# Mutating an antibody Fv against a Helicobacter phage GemA/Gp16 protein

The target was a GemA/Gp16 family phage protein from Helicobacter, or possibly one domain of it: MTPKQQALKAHLIKVIHTLRGQCGLGDEEVYRGVLQNAYGVRSSKDMELGDLIDFAKKLGYVPPKKDKEKAIFKNATQKQLDTIVGLWEQVARDKSPLALRNFCDKIIKKRPLYLSSLGVKEAQKVILALLEMKKRASVD

The starting Fv, numbered sequentially along each chain, was: VH: QVQLVQSGAEVKKPGSSVKVSCKASGGTSSDYLIHWVRQAPGQGLEWIGRIVPESGSTNYNQKFKGRATITADKSTSTAYMELSSLRSEDTAVYYCARNNVFTILGFEYWGQGTLVTVSS VL: QIQLTQSPSSLSASVGDRVTITCSASSSIPGVYWYQQKPGKAPKAWIYYTNRLASGVPSRFSGSGSGTDYTLTISSLQPEDFATYYCQQHSGYPFTFGGGTKVEIK

Co-folded model of the target and the binder:
Amino acid sequence: MTPKQQALKAHLIKVIHTLRGQCGLGDEEVYRGVLQNAYGVRSSKDMELGDLIDFAKKLGYVPPKKDKEKAIFKNATQKQLDTIVGLWEQVARDKSPLALRNFCDKIIKKRPLYLSSLGVKEAQKVILALLEMKKRASVD
Amino acid sequence: QVQLVQSGAEVKKPGSSVKVSCKASGGTSSDYLIHWVRQAPGQGLEWIGRIVPESGSTNYNQKFKGRATITADKSTSTAYMELSSLRSEDTAVYYCARNNVFTILGFEYWGQGTLVTVSS
Amino acid sequence: QIQLTQSPSSLSASVGDRVTITCSASSSIPGVYWYQQKPGKAPKAWIYYTNRLASGVPSRFSGSGSGTDYTLTISSLQPEDFATYYCQQHSGYPFTFGGGTKVEIK
Repeated sequence: MTPKQQALKAHLIKVIHTLRGQCGLGDEEVYRGVLQNAYGVRSSKDMELGDLIDFAKKLGYVPPKKDKEKAIFKNATQKQLDTIVGLWEQVARDKSPLALRNFCDKIIKKRPLYLSSLGVKEAQKVILALLEMKKRASVD
Repeated sequence: QVQLVQSGAEVKKPGSSVKVSCKASGGTSSDYLIHWVRQAPGQGLEWIGRIVPESGSTNYNQKFKGRATITADKSTSTAYMELSSLRSEDTAVYYCARNNVFTILGFEYWGQGTLVTVSS
Repeated sequence: QIQLTQSPSSLSASVGDRVTITCSASSSIPGVYWYQQKPGKAPKAWIYYTNRLASGVPSRFSGSGSGTDYTLTISSLQPEDFATYYCQQHSGYPFTFGGGTKVEIK
């Protein structure tokens, strides 16, 4: 591994540790379980660089680019999360955690491990989509 | 519902190559890995390797390194496994399987399997 | 390489029997995954992360263990439980499976 690749790996490990808490992977047992299930490792230090880049991006890392502004990430409010849960219970036919995550992926192109890892704007989009589903269901 | 649909059975001669496909349908998630697992007749399961389709990052069982090549085409949601320099002991059912990066559910979805028969 | 040794390789039992299958790892692992496979079919996810049942798995199935020793138990064997069961580890690459345990109904 070149010195540049070693530096990038060290940076991405730091980024992952910063982002994991905000994305619902703060609990060490949950975090290690995710890494083991997906990548067969106990620590991000043992991940290959390509997997580190992919995992960091899936956690919300945006590589530095001149043409992309860094968005200020704000977590969804507790009120928004409560709204999502309440609406989901009213409209979902399949109430499994996977079904809700699949719905989120359809709306925001991202499947969060926990709802608390959604941003304010992402939660707004999910709420609007759920309200539309509720509206259509009430016609029945 | 996610389904993994594999290409059809193949009969190959020793020394040739085979390329098996695995198409995901019914889902659009980008948060998954595709694994390849084989099962020789009457035998157990053997992990060949996996790919992260989003990035193309791969990891291979060392037993197959140099003979197996796993690729993915994101535009068609299809993964491929190519095994070269085939021998009679490569006769097996080849499965693709999928896990999600953010869960602990293991290989939640499996393809139907592709029988590859290597005989002269 | 983490090796998984399943025991027994096969067993024959009557409907209603309690059946226990073991999976021993060559080094300590945080947990195992179990798959059920019926003849001519792909494996099915059955028990994940040692003791959590996959969707649709009957409550007569359970998993337990830690460190190097893991079990799958069927509390009251039913005719539809005839299958081969595999354990798997995700602690390190290559991901390895146990040799399988074939369960036959008498």

Every structure and binding outcome described here was predicted by computer, not measured.

Step 1. Heavy-chain S30->N and N100->L were together predicted to strengthen binding greatly, and the variant became the reference. The starting Fv had no reliable placement on the target. Now the backbone of L100, in CDR-H3, hydrogen-bonded to target N37, while N30, in CDR-H1, only grazed target K58. Leucine may have favored a loop shape that presents its backbone to N37, although neither mutation was tested alone.

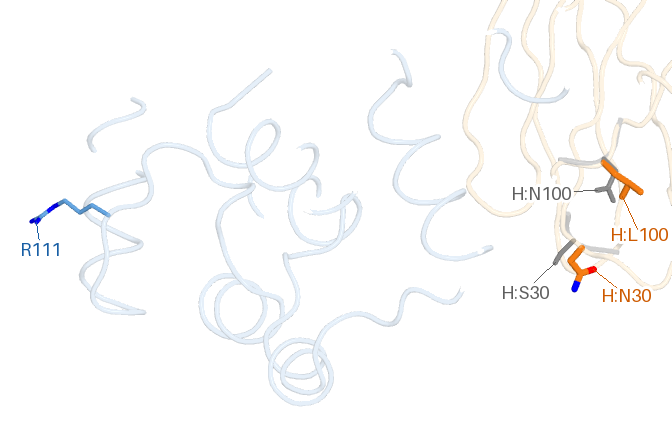
Heavy-chain S30->N and N100->L with target R111; old side chains are gray, new ones orange and target residues blue. The close-ups each come from a single predicted structure, whose polar contacts are dashed; the text goes by what most predictions agree on, which may be fewer bonds.

Step 2. Pairing heavy-chain S55->K with G106->Q was predicted to destabilize the complex severely. In the reference, S55 of CDR-H2 rested against target D54, and the backbone of G106 in CDR-H3 hydrogen-bonded to target N37. The variant could not be placed reliably. Lysine beside an aspartate looks attractive, but either position may have lacked room for a long side chain.

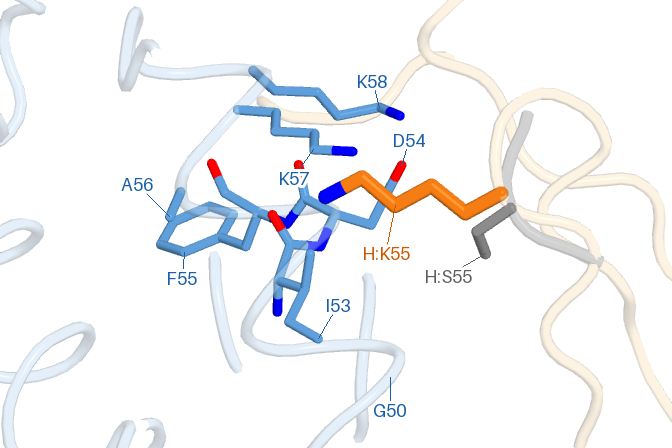
Heavy-chain S55->K, overlaid on the reference pose near target D54, K57 and K58.

Step 3. Light-chain H90->E, in CDR-L3, was predicted to weaken binding sharply. The histidine had lain against target N37 and hydrogen-bonded to its backbone, whereas glutamate left no convincing binding mode. A carboxylate offers neither a ring nor a hydrogen-bond donor, and its charge was probably costly to bury here.

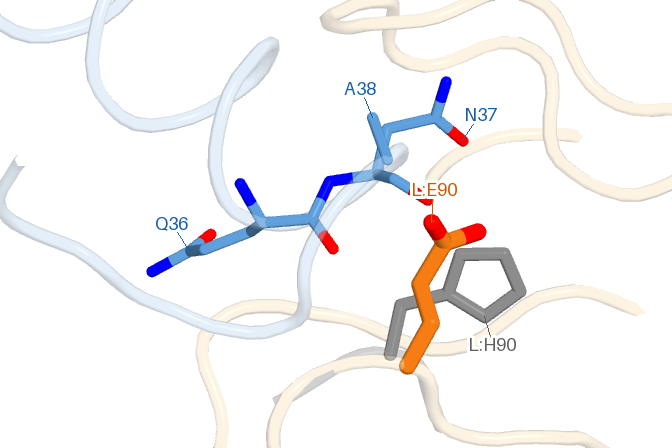
Light-chain H90->E, overlaid on the reference pose beside target Q36, N37 and A38.

Step 4. With heavy-chain F102->L and light-chain Y93->L, binding was predicted to weaken. F102, in CDR-H3, had covered target L25, F55, K58 and L59, but leucine reached only F55 and K58. In CDR-L3, L93 lay against target G40, giving up the tyrosine's packing with target Y39 and its hydrogen bond to the A38 backbone. The Fv also shifted, rearranging its CDR-H2 contacts. The smaller side chains probably fell short of what the rings had reached.

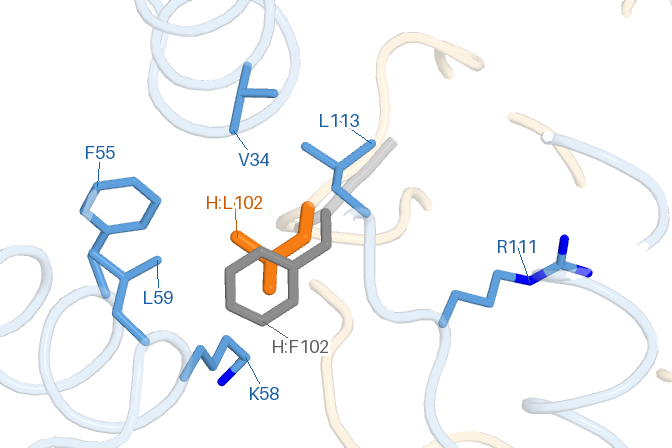
Heavy-chain F102->L near target F55, K58 and L59, with the old binder overlaid on the new pose.

Step 5. Heavy-chain L100->A and G106->A were predicted to destabilize the complex greatly. Both original residues had bonded to target N37 through their backbones, and the variant had no dependable placement. Alanine has the same backbone groups, so the loss may reflect a change in the preferred shape of CDR-H3.

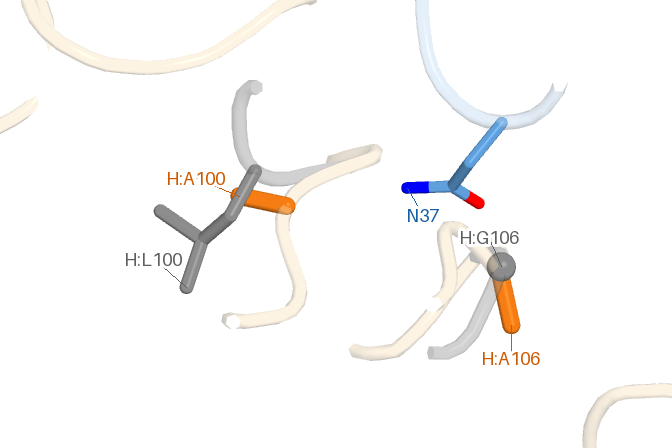
Heavy-chain L100->A and G106->A, overlaid on the reference pose around target N37.

Step 6. Heavy-chain N30->L and light-chain G31->H were predicted to stabilize the complex, and both were carried forward. L30 grazed target K58 just as asparagine had. H31, in CDR-L1, brushed target Q36 where glycine had made no steady contact, while light-chain P30 loosened its packing against Q36. These marginal contacts did not explain the gain.

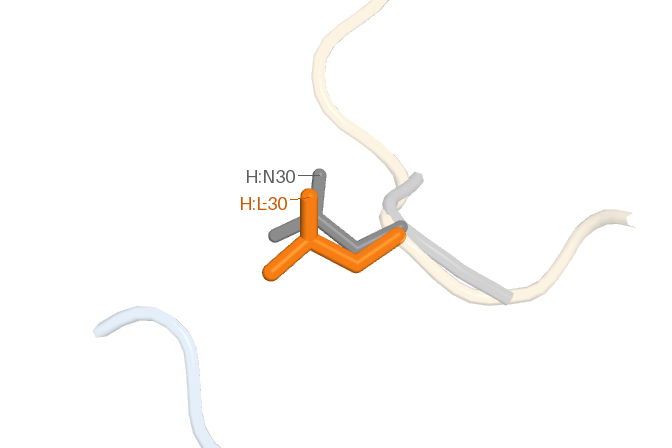
Heavy-chain N30->L, with the old binder overlaid on the new pose and no target residue near enough to draw.

Step 7. Two CDR-H3 mutations, heavy-chain N99->Y and I104->D, were predicted to weaken binding drastically. N99 had lightly touched target N37 and A38, and I104 had sat against target G33. No reliable arrangement emerged for the variant. Tyrosine may have crowded the site, or aspartate may have put a charge on a helix surface better suited to hydrophobic cover.

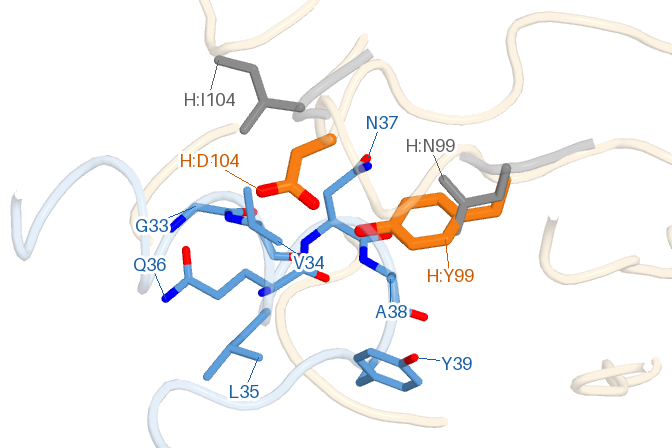
Heavy-chain N99->Y and I104->D, overlaid on the reference pose near target G33, N37 and A38.

Step 8. Combining heavy-chain T103->S with light-chain Y93->W was predicted to destabilize the complex substantially. The T103 backbone had bonded to target N37, and Y93 had engaged target A38 and Y39. Although both mutations look conservative, the variant's placement was too uncertain to show which one mattered.

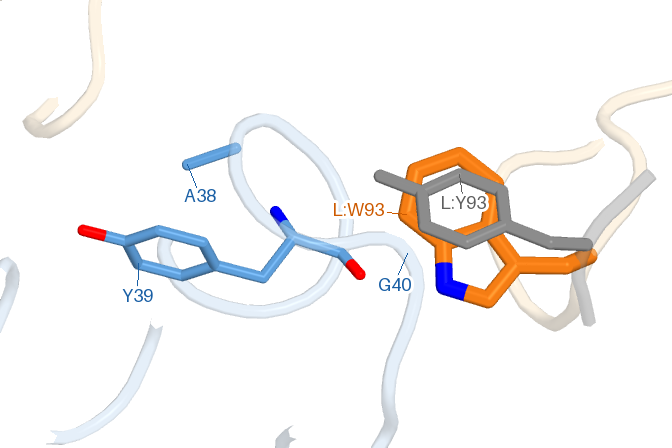
Light-chain Y93->W with target A38, Y39 and G40.

Step 9. Light-chain S91->E was predicted to leave binding about the same, so the reference kept its serine. That CDR-L3 residue had only skimmed target G40, whereas glutamate hydrogen-bonded to target Q36 and formed a salt bridge with target R42. The cost of taking these polar groups out of water may have cancelled the benefit.

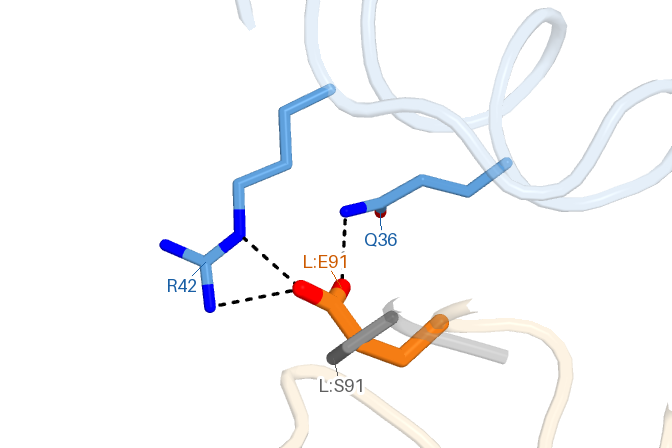
Light-chain S91->E with target Q36 and R42.

Step 10. Light-chain P30->N, in CDR-L1, was predicted to strengthen binding and joined the reference. Proline had made only glancing contact with target Q36 and R42. Asparagine both packed against Q36 and hydrogen-bonded to it, and heavy-chain N99 gained a hydrogen bond to target N37. The amide probably gave Q36 a polar partner that the proline ring could not supply.

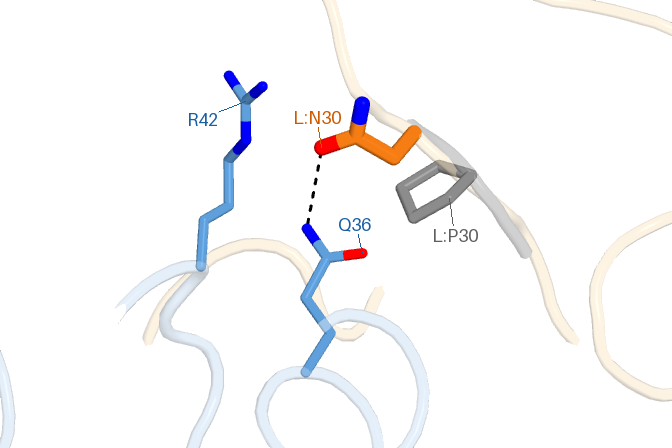
Light-chain P30->N with target Q36 and R42.

Step 11. Heavy-chain T103->I together with light-chain Y93->L was predicted to weaken binding severely. In the reference, these positions had bonded to target N37 and the A38 backbone respectively, but the variant found no clear binding mode. Leucine lacks the tyrosine's hydroxyl and ring, and isoleucine may have disturbed CDR-H3, though their effects could not be separated.

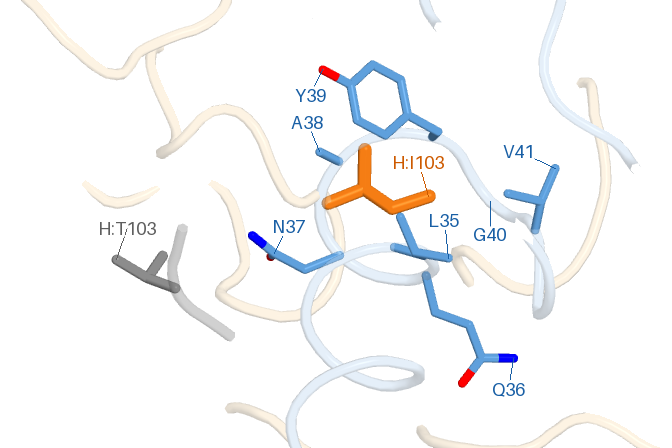
Heavy-chain T103->I, overlaid on the reference pose near target Q36, N37 and A38.

Step 12. Heavy-chain S57->R and light-chain Y93->R were predicted to destabilize the complex. S57, in CDR-H2, had hydrogen-bonded to target D51. Both arginines formed salt bridges with target E48 and D51, and R57 also lay against target G50, but the tyrosine's hold on target A38 and Y39 disappeared. The added charge pairs apparently did not make up for that fit.

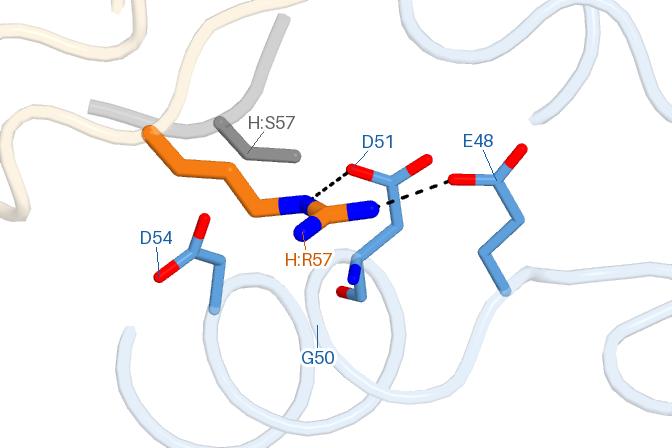
Heavy-chain S57->R with target E48, G50, D51 and D54.

Step 13. After heavy-chain S29->T, the predicted stability of the complex was essentially unchanged, and the mutation was not retained. Threonine packed against target R111, which the CDR-H1 serine had hardly reached. This contact was probably too peripheral to matter.

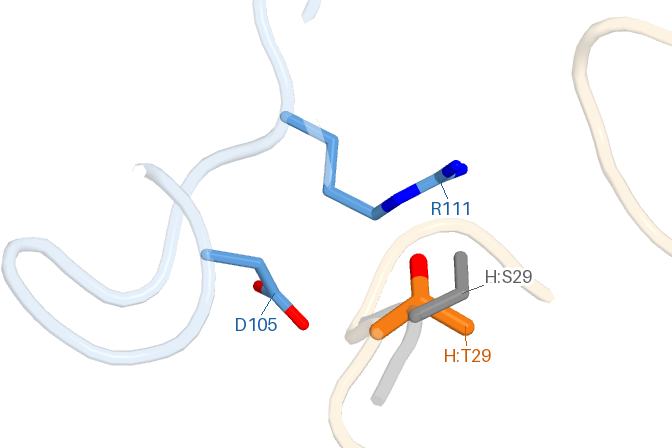
Heavy-chain S29->T near target D105 and R111, with the old binder overlaid on the new pose.

Step 14. Heavy-chain V52->Y, in CDR-H2, was predicted to weaken binding greatly. Valine had sat just within reach of target D51, D54 and K58. Tyrosine packed against D54, heavy-chain S55 switched from packing with D54 to hydrogen-bonding to it, and heavy-chain D31 gained a salt bridge to target K58. The contacts did not account for the loss, though the large ring may have strained the fit.

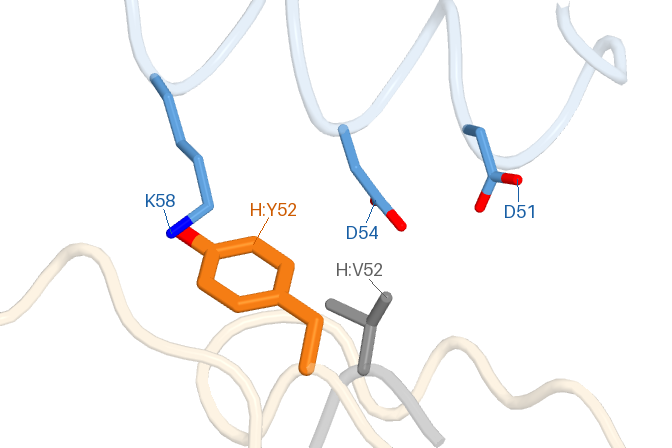
Heavy-chain V52->Y with target D51, D54 and K58.

Step 15. Heavy-chain V101->Y and light-chain Y93->W were predicted to destabilize the complex sharply. Y101 kept valine's packing with target Y39, F55 and K58 and added hydrogen bonds to target Y39 and D54. W93 spread over target A38 to G40 and bonded to the Y39 backbone. However, heavy-chain L100 and G106 and light-chain H90 all lost their hydrogen bonds to target N37. The bulkier rings seem to have disrupted that network, and new bonds, including one from heavy-chain L105 to N37, did not compensate.

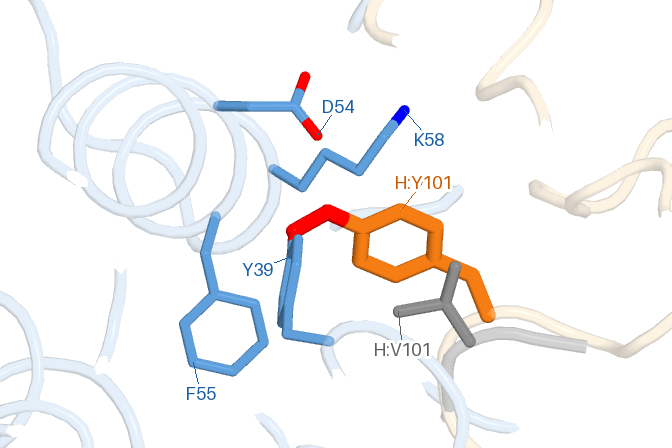
Heavy-chain V101->Y near target Y39, D54, F55 and K58, with the old binder overlaid on the new pose.

Step 16. With heavy-chain L100->I and T103->N, binding was predicted to weaken by a wide margin. Both positions kept their backbone bonds to target N37, and N103 and light-chain Y33 added bonds to it. Heavy-chain N99 moved its hydrogen bond to the N37 backbone. That rearrangement may have been unfavorable, but the contacts offered no clear explanation.

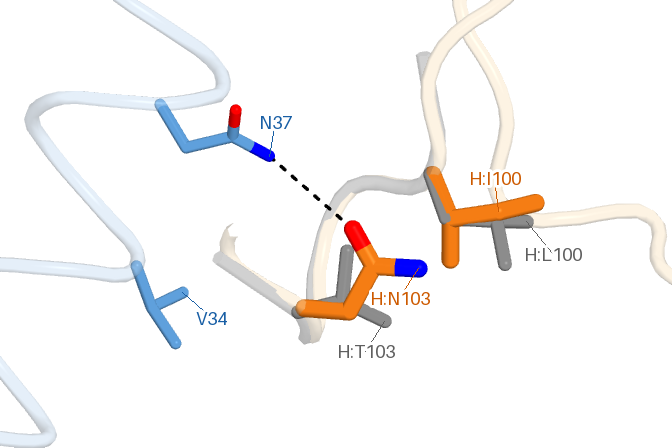
Heavy-chain L100->I and T103->N with target V34 and N37.

The best design overall was the reference from step 10, which differed from the start by heavy-chain S30->L and N100->L and light-chain P30->N and G31->H. It was predicted to bind far more strongly than the starting Fv, through a confidently modelled interface.

Its sequence was: VH: QVQLVQSGAEVKKPGSSVKVSCKASGGTSLDYLIHWVRQAPGQGLEWIGRIVPESGSTNYNQKFKGRATITADKSTSTAYMELSSLRSEDTAVYYCARNLVFTILGFEYWGQGTLVTVSS VL: QIQLTQSPSSLSASVGDRVTITCSASSSINHVYWYQQKPGKAPKAWIYYTNRLASGVPSRFSGSGSGTDYTLTISSLQPEDFATYYCQQHSGYPFTFGGGTKVEIK

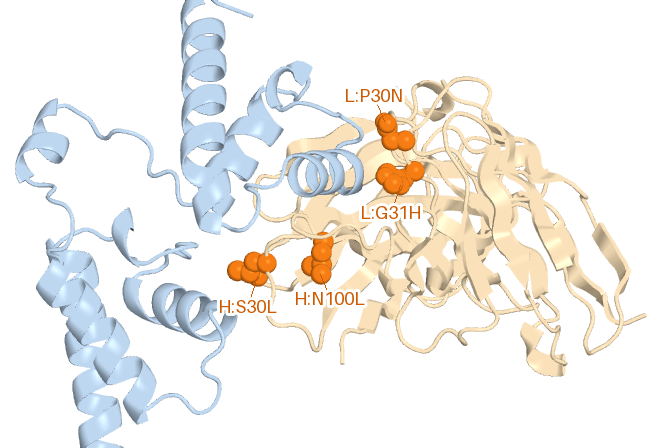
The final complex, with the target pale blue, the binder pale orange and side chains that differ from the start as orange spheres.

The predictions favored a binder that surrounds target N37, using the backbones of heavy-chain L100, T103 and G106 along with heavy-chain N99 and light-chain H90. Around that center they favored hydrophobic heavy-chain residues: compact V101 against target Y39 and F55, aromatic F102 against target L25, F55 and L59, and I104 over target G33. On the light chain, an amide at position 30 suited target Q36, and tyrosine at 93 suited target A38 and Y39. Every variant that replaced that tyrosine fared worse, though each carried a second mutation. Acidic target D51 and D54 were met by heavy-chain R50 and the small serines at 55 and 57.

The predictions argued against an acid at light-chain 90, a large ring at heavy-chain 52 and, less certainly because those mutations came in pairs, further changes to CDR-H3. Extra salt bridges and hydrogen bonds were not enough in themselves to improve predicted binding.